Design review of a nanobody against a Streptomyces cytoplasmic protein

The target was a cytoplasmic protein from Streptomyces, possibly a single domain of it.

Target sequence: MNPDDVAAYALDLPEVSEEEPWGPHRPVYKTRGKIFATLAAANTSQPDRLSVKCASALALHLYEQYPAVRPGYGYQGPRWHWITIHLDGTVPDDELAEMISHSWQCVVDGLPGRTAHHRP

Starting nanobody, numbered sequentially rather than by an antibody scheme: DVQLQESGGGLVQAGGSLRLSCAASGSISSFFFLGWWRQAPGKEREFVARILFITKTRLADSVKGRFTISIDSAENTLALQMNRLKPEDTAVYYCFAVNFMAYWGQGTQVTVSS

The two are predicted to dock like this:
Amino acid sequence: MNPDDVAAYALDLPEVSEEEPWGPHRPVYKTRGKIFATLAAANTSQPDRLSVKCASALALHLYEQYPAVRPGYGYQGPRWHWITIHLDGTVPDDELAEMISHSWQCVVDGLPGRTAHHRP
Amino acid sequence: DVQLQESGGGLVQAGGSLRLSCAASGSISSFFFLGWWRQAPGKEREFVARILFITKTRLADSVKGRFTISIDSAENTLALQMNRLKPEDTAVYYCFAVNFMAYWGQGTQVTVSS
Repeated sequence: MNPDDVAAYALDLPEVSEEEPWGPHRPVYKTRGKIFATLAAANTSQPDRLSVKCASALALHLYEQYPAVRPGYGYQGPRWHWITIHLDGTVPDDELAEMISHSWQCVVDGLPGRTAHHRP
Repeated sequence: DVQLQESGGGLVQAGGSLRLSCAASGSISSFFFLGWWRQAPGKEREFVARILFITKTRLADSVKGRFTISIDSAENTLALQMNRLKPEDTAVYYCFAVNFMAYWGQGTQVTVSS
């Protein structure tokens, strides 16, 4: 998936909007007021990149599976981390799509009201 | 607290087949990552196969074409079908599952005689 494919996939998820708070080459994708994906355009030093939220334990195993998957910058809660994925073709398109959906679901399910729901 | 229980290990002749199963105390489809690792005596634990997001499979190069990983939703198990077994497949096989925590099974011995 190239950046346009990523943007199309993210925008097809429920309640998603695109914003460009840092200019036209760094869009963010939000649902319910929270960012779940960001794109950064390639430059002379780095390829096109996607950053998404990922369950912390899952992230550790994705780093082992793919050199293109790296720890992201910025703090998240103890159960979720930002990861950065280089869009170099080494992560299969269908897995990359699922990582975007996982991040979207993380925001939807991880909002404070969800984790506060009563458990029997 | 999730518990994982492997079954289906044993002794088999080279060229034979075994099917490993891993039962979870909770719903198997609640995990983001499900897999099998193995450890031979004196070696580090090594990756065998995994399912990511229920449907996205990957196998180690050494087992591609011989092993198949799957989820049996009706039985609530993760399975590893192992065909054309070789002596180098001899190891303890561990089930592994990840949601917000990581869980390991206790392992099942697979021994492939020549």

All structures and binding changes described here were computed, and none was checked by experiment.

The first trial set the binder variant R50->K, L52->F and N99->F against the starting design, and it was predicted to bind far more weakly. In CDR2, R50 had hydrogen bonded to target Q65 and Y66 and formed a salt bridge with E95, while L52 had rested against target L62 and E95. The variant had no reliable pose to explain the loss, and the starting design remained the running best.

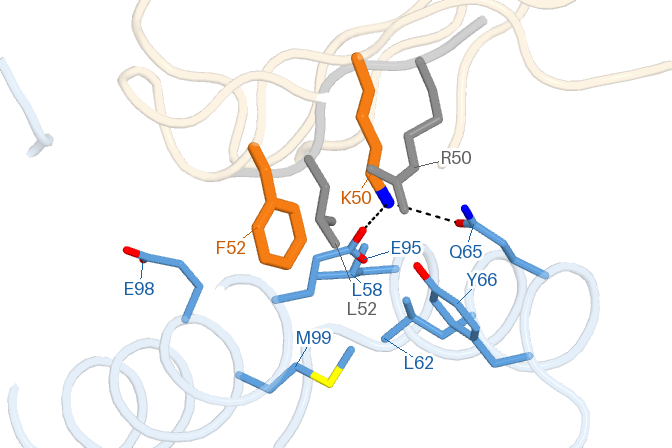
R50->K and L52->F are shown near target L62, Q65, Y66 and E95, with old side chains gray, new ones orange and target residues blue. These views use one predicted model apiece and draw its polar contacts as dashes; only those that persist from model to model count as bonds in the text.

In silico, F33->I, F53->Y and F100->L lowered affinity sharply. These phenylalanines, one per CDR, had covered target L58 and H61, the helix around E98, and the A55, R79 and W80 patch. Altering them together may have disturbed too much hydrophobic contact, but no dependable complex emerged, and the variant was dropped.

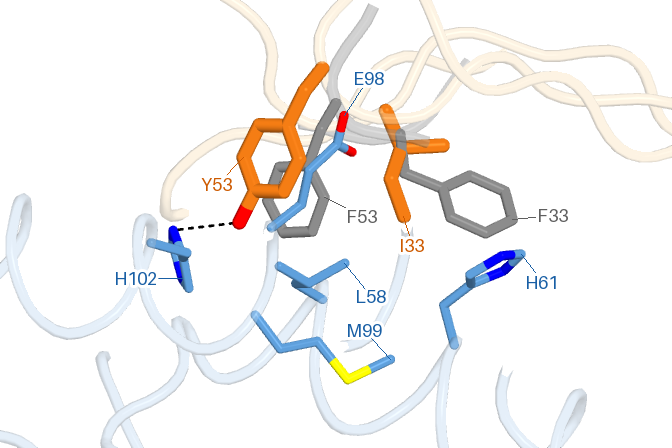
F53->Y and F33->I are shown with target L58, H61, E98 and H102.

Swapping in L52->M, V98->I and F100->Y gave a stronger predicted binder, which became the running best. Y100 kept target A55, exchanged R79 and W80 for C106 and D109, and hydrogen bonded to D109, plausibly through its new hydroxyl. M52 additionally reached target L58, which binder F32 left, and I98 stayed on target A57 and L58. No mutation could be credited alone.

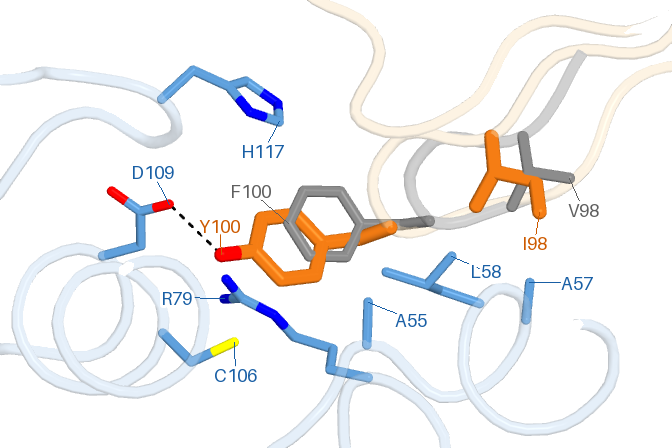
F100->Y and V98->I are shown with target A55, A57, L58, C106 and D109.

The T55->G, K56->A and R58->L variant was predicted to bind more tightly than the running best and replaced it. It gave up K56's salt bridge to target D94 and R58's hydrogen bond to the target Q65 backbone. The pose shifted, and the backbone of binder residues 53 to 56 now hydrogen bonded to target E98. The smaller side chains probably let this CDR2 turn close around the carboxylate.

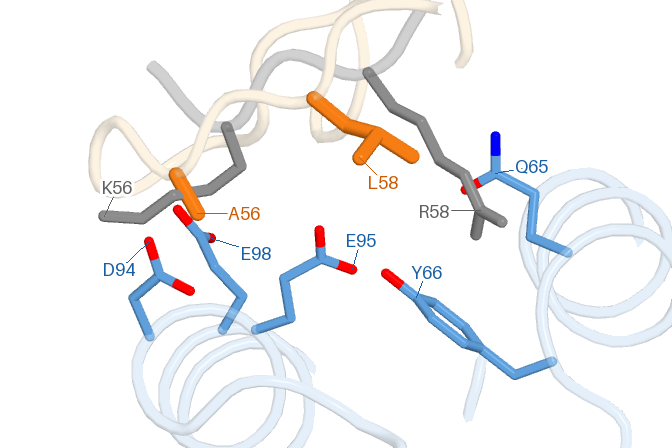
K56->A and R58->L are shown with target Q65, D94, E95 and E98.

With S30->L, I54->V and I98->M, computed affinity fell steeply, so none was kept. Binder position 30 stayed off the target and M98 retained target A57 and L58, but the shorter V54 lost target S101. Binder F32 also left target A55, and R50 switched its hydrogen bond from target Q65 to H61. These modest changes did not clearly explain so large a drop.

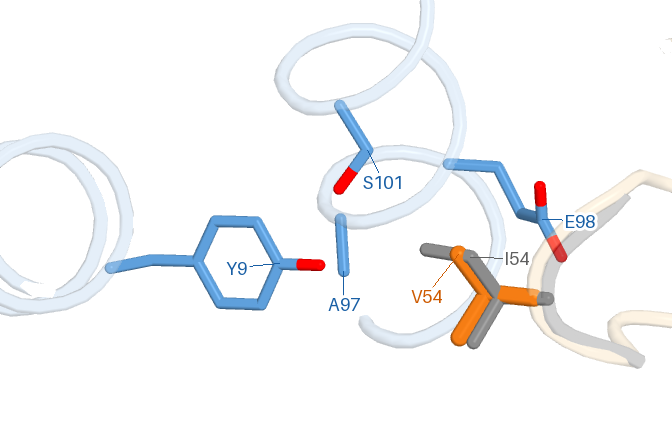
I54->V is shown with target Y9, A97, E98 and S101.

Introducing F31->W, F33->Y and I54->V left a much weaker predicted binder, which was set aside. Y33 gained a hydrogen bond to target H61, W31 lost a marginal contact with target R119, and V54 again missed target S101. The recurrence cast suspicion on valine at 54, though it was never tested alone.

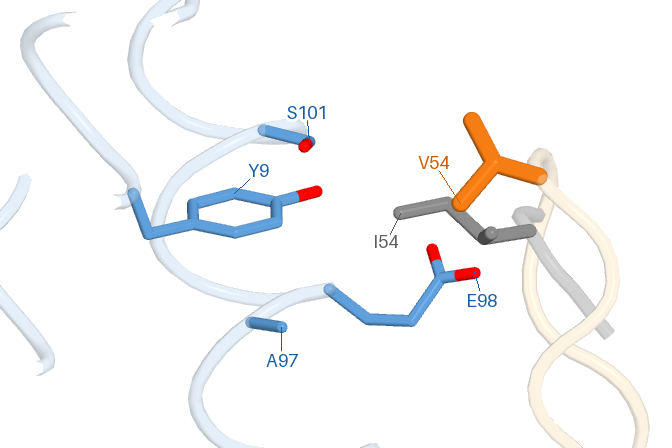
I54->V is shown beside target E98 and S101.

Against the running best, F53->V, A56->I and I98->H were expected to weaken binding greatly and were discarded. No trustworthy pose was found. Branched side chains may have strained the turn around target E98, and histidine may have been too polar for target A57 and L58, where I98 had sat.

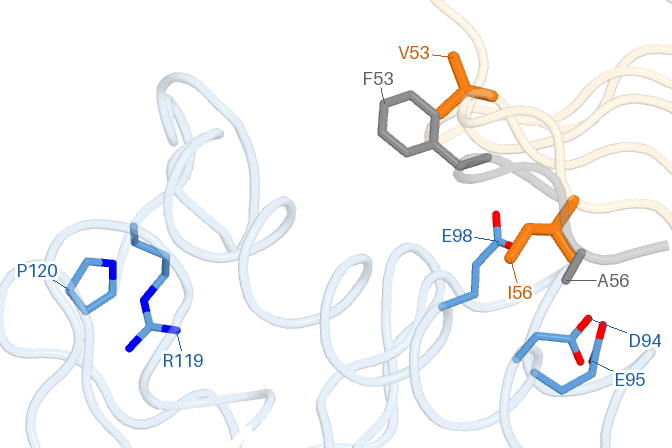
A56->I and F53->V are shown with target D94, E98 and R119.

In the model, I98->T and Y100->L reduced affinity and were not retained. The pose moved, and the smaller, more polar T98 held target A57 but lost L58. L100 lay against target L111, abandoning the tyrosine's contacts with A55, R79 and C106 and its hydrogen bond to D109. Both CDR3 positions apparently filled their sites less well.

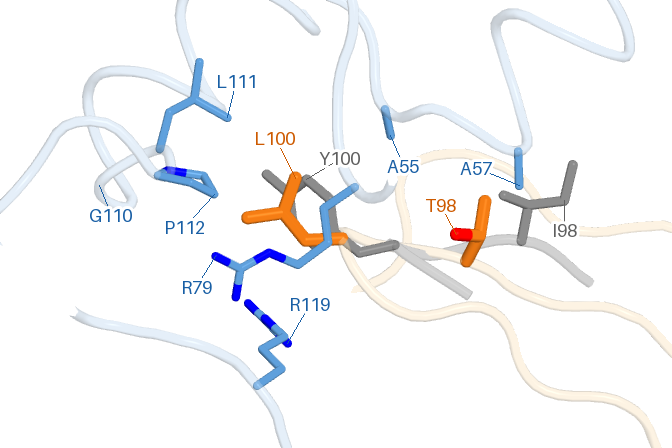
Y100->L and I98->T are shown with target A55, A57, R79 and L111.

Putting in F31->P and Y100->A produced a weaker predicted binder, leaving the running best unchanged. P31 only brushed the target. In a shifted pose, A100 touched target R79 and made a backbone hydrogen bond with A57, but no longer reached C106 or D109. Binder F32 lost target A55 and H102, and F33 lost H61, suggesting that CDR1 had loosened too.

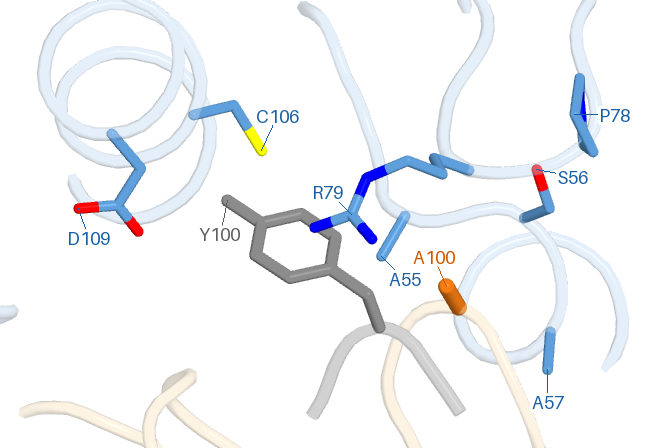
Y100->A is shown with target A55, A57, R79, C106 and D109.

The S30->Q and Y100->N variant bound far more weakly than the running best in the prediction and was rejected. Q30, like the serine, made no lasting contact. N100 merely grazed target R79, L111 and G113, and binder F32 moved from target A55 to Q105. A short polar group evidently could not replace the ring and its reach to target D109.

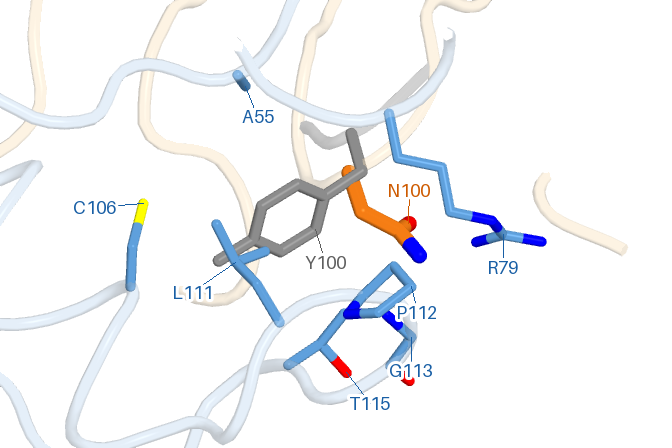
Y100->N is shown with target A55, R79, L111 and G113.

Computationally, F31->S, F32->D and Y100->N cut affinity severely and went no further. The complex could not be placed with confidence. Besides removing the tyrosine, the mutations put a charge where F32 had covered target A55 and H102, probably a poor match for that surface.

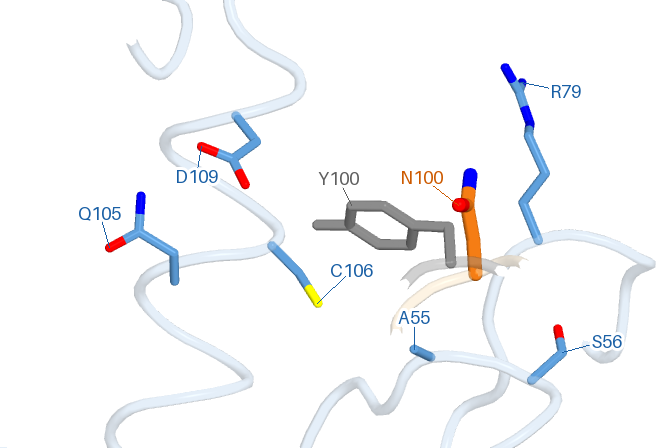
Y100->N is shown with target A55, R79, C106 and D109.

Exchanging I54->L and T57->I yielded a stronger predicted binder and a new running best. L54 preserved the backbone hydrogen bond to target E98 and touched P120 instead of S101, while binder F96 gained contact with target H61. I57 had no steady target contact. Leucine's shape may have suited the turn better, although an indirect effect of I57 remained possible.

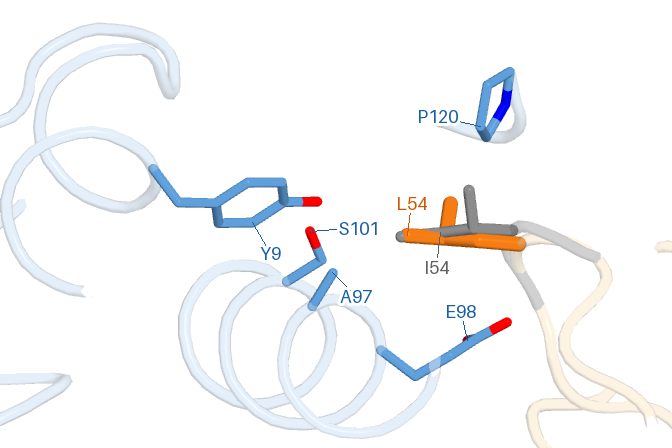
I54->L is shown with target E98, S101 and P120.

Compared with the running best, A56->M, F96->L and N99->D gave much weaker predicted binding and were abandoned. M56 still lay against target D94 and E98 but lost its backbone hydrogen bond to E98, perhaps because its bulk displaced the turn. L96 kept target H61, D99 remained peripheral, and binder M52 lost target L58.

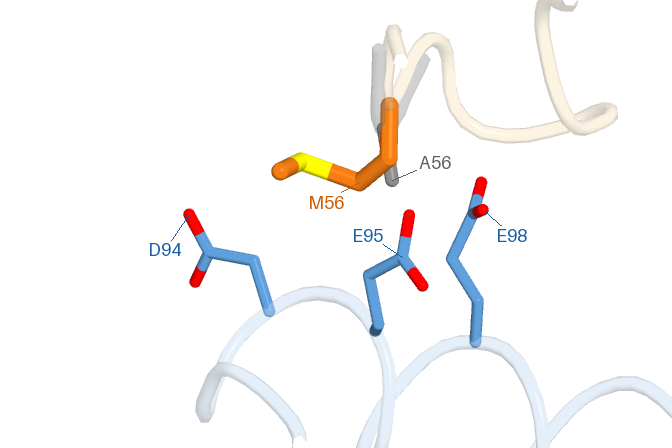
A56->M is shown with target D94, E95 and E98.

In silico, F53->Y, G55->K and Y100->S caused a large fall in affinity and were not adopted. With no credible pose, the cause could only be inferred. Lysine may have denied the turn around target E98 a backbone shape that glycine allowed, and serine was probably too short to reach target D109.

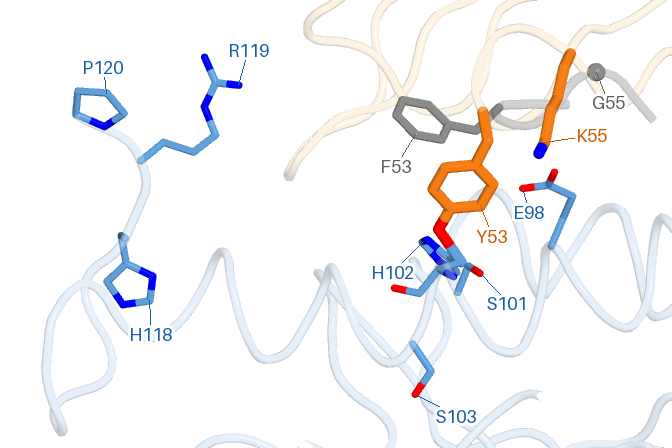
F53->Y and G55->K are shown with target E98, H118 and R119.

Substituting L54->Q, L58->V and F96->L left a far weaker predicted binder, so the running best stood. Q54 added hydrogen bonds to target Y9 and S101 but lost P120. V58 only skimmed target Q65, L96 left target H61, and binder M52 left target L58. The new polar bonds seemingly did not repay the lost packing.

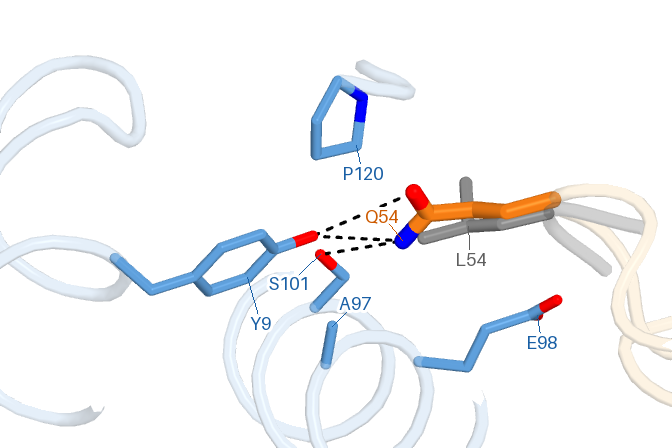
L54->Q is shown with target Y9, E98, S101 and P120.

The F32->G, N99->D and Y100->F variant was predicted to bind much less tightly than the running best and was dropped. G32 gave up target A55 and H102, and F100, lacking the hydroxyl, lost target D109. The pose shifted, bringing CDR3 backbone hydrogen bonds to target S56, A57 and L58, but pulling binder W37 and F96 off target H61.

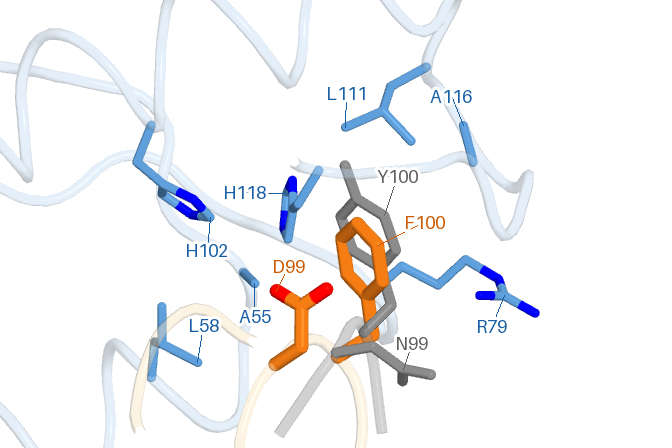
Y100->F and N99->D are shown with target A55, L58, R79 and L111.

By computation, F53->Y and L54->W lowered affinity greatly and were not kept. Y53 lost the backbone hydrogen bonds to target E98 and R119. W54 kept its bond to E98 but traded target P120 for S101 and H102, and binder M52 lost target L58. The larger rings may have crowded the turn.

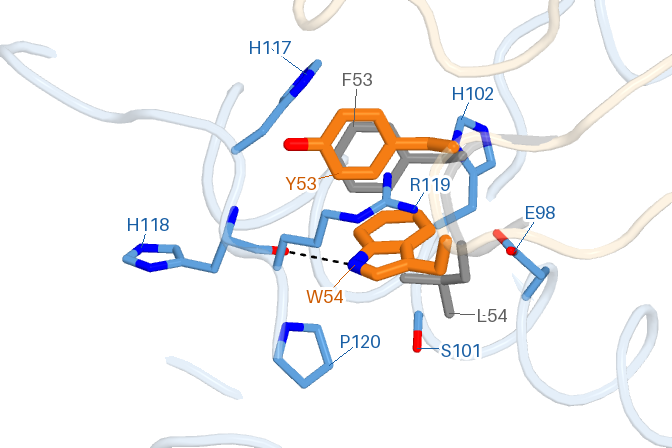
L54->W and F53->Y are shown with target E98, S101, H102 and R119.

Swapping in F53->K, N99->D and M101->N gave a stronger predicted binder, which became the running best. K53 retained the backbone hydrogen bond to target E98 but lost the phenylalanine's contacts with H118 and R119, while D99 and N101 hardly met the target. The contacts did not explain the gain, though lysine may have complemented the acidic surface nearby.

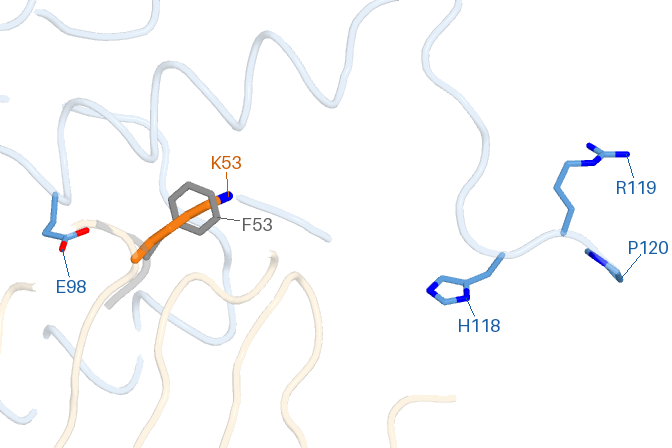
F53->K is shown with target E98, H118, R119 and P120.

That variant was the overall best, with a confidently modelled interface and far stronger predicted binding than the start. It carried L52->M, F53->K, I54->L, T55->G, K56->A, T57->I, R58->L, V98->I, N99->D, F100->Y and M101->N.

Final sequence: DVQLQESGGGLVQAGGSLRLSCAASGSISSFFFLGWWRQAPGKEREFVARIMKLGAILLADSVKGRFTISIDSAENTLALQMNRLKPEDTAVYYCFAIDYNAYWGQGTQVTVSS

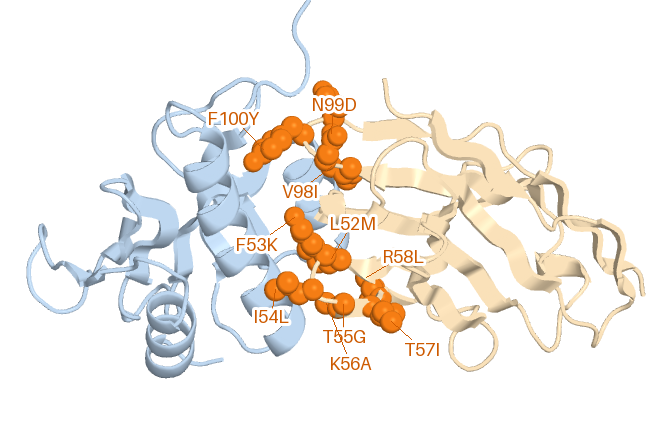
The whole final complex is shown with the target pale blue, the binder pale orange and side chains that differ from the start as orange spheres.

The predictions favored a binder that wrapped the backbone of its residues 53 to 56 around target E98, with leucine at 54 and the small G55 and A56. Position 53 accepted phenylalanine or lysine, whereas every variant with tyrosine there fared poorly. In CDR3 they favored Y100, with its ring against target A55, R79 and C106 and a hydrogen bond to D109. Every later variant that replaced it was predicted to bind more weakly.

They also favored hydrophobic cover for target A55, A57, L58, H61 and H102, supplied by binder F32, F33, W37, M52, F96 and I98, along with R50 pairing with target E95 and Q65 and binder L58 resting on Q65. They disfavored bulk at 55 and 56, valine, glutamine or tryptophan at 54, loss of the rings at 32 and 96, and polar residues at 98, even where new hydrogen bonds appeared. Because mutations always came in groups, these preferences remained inferences from combinations.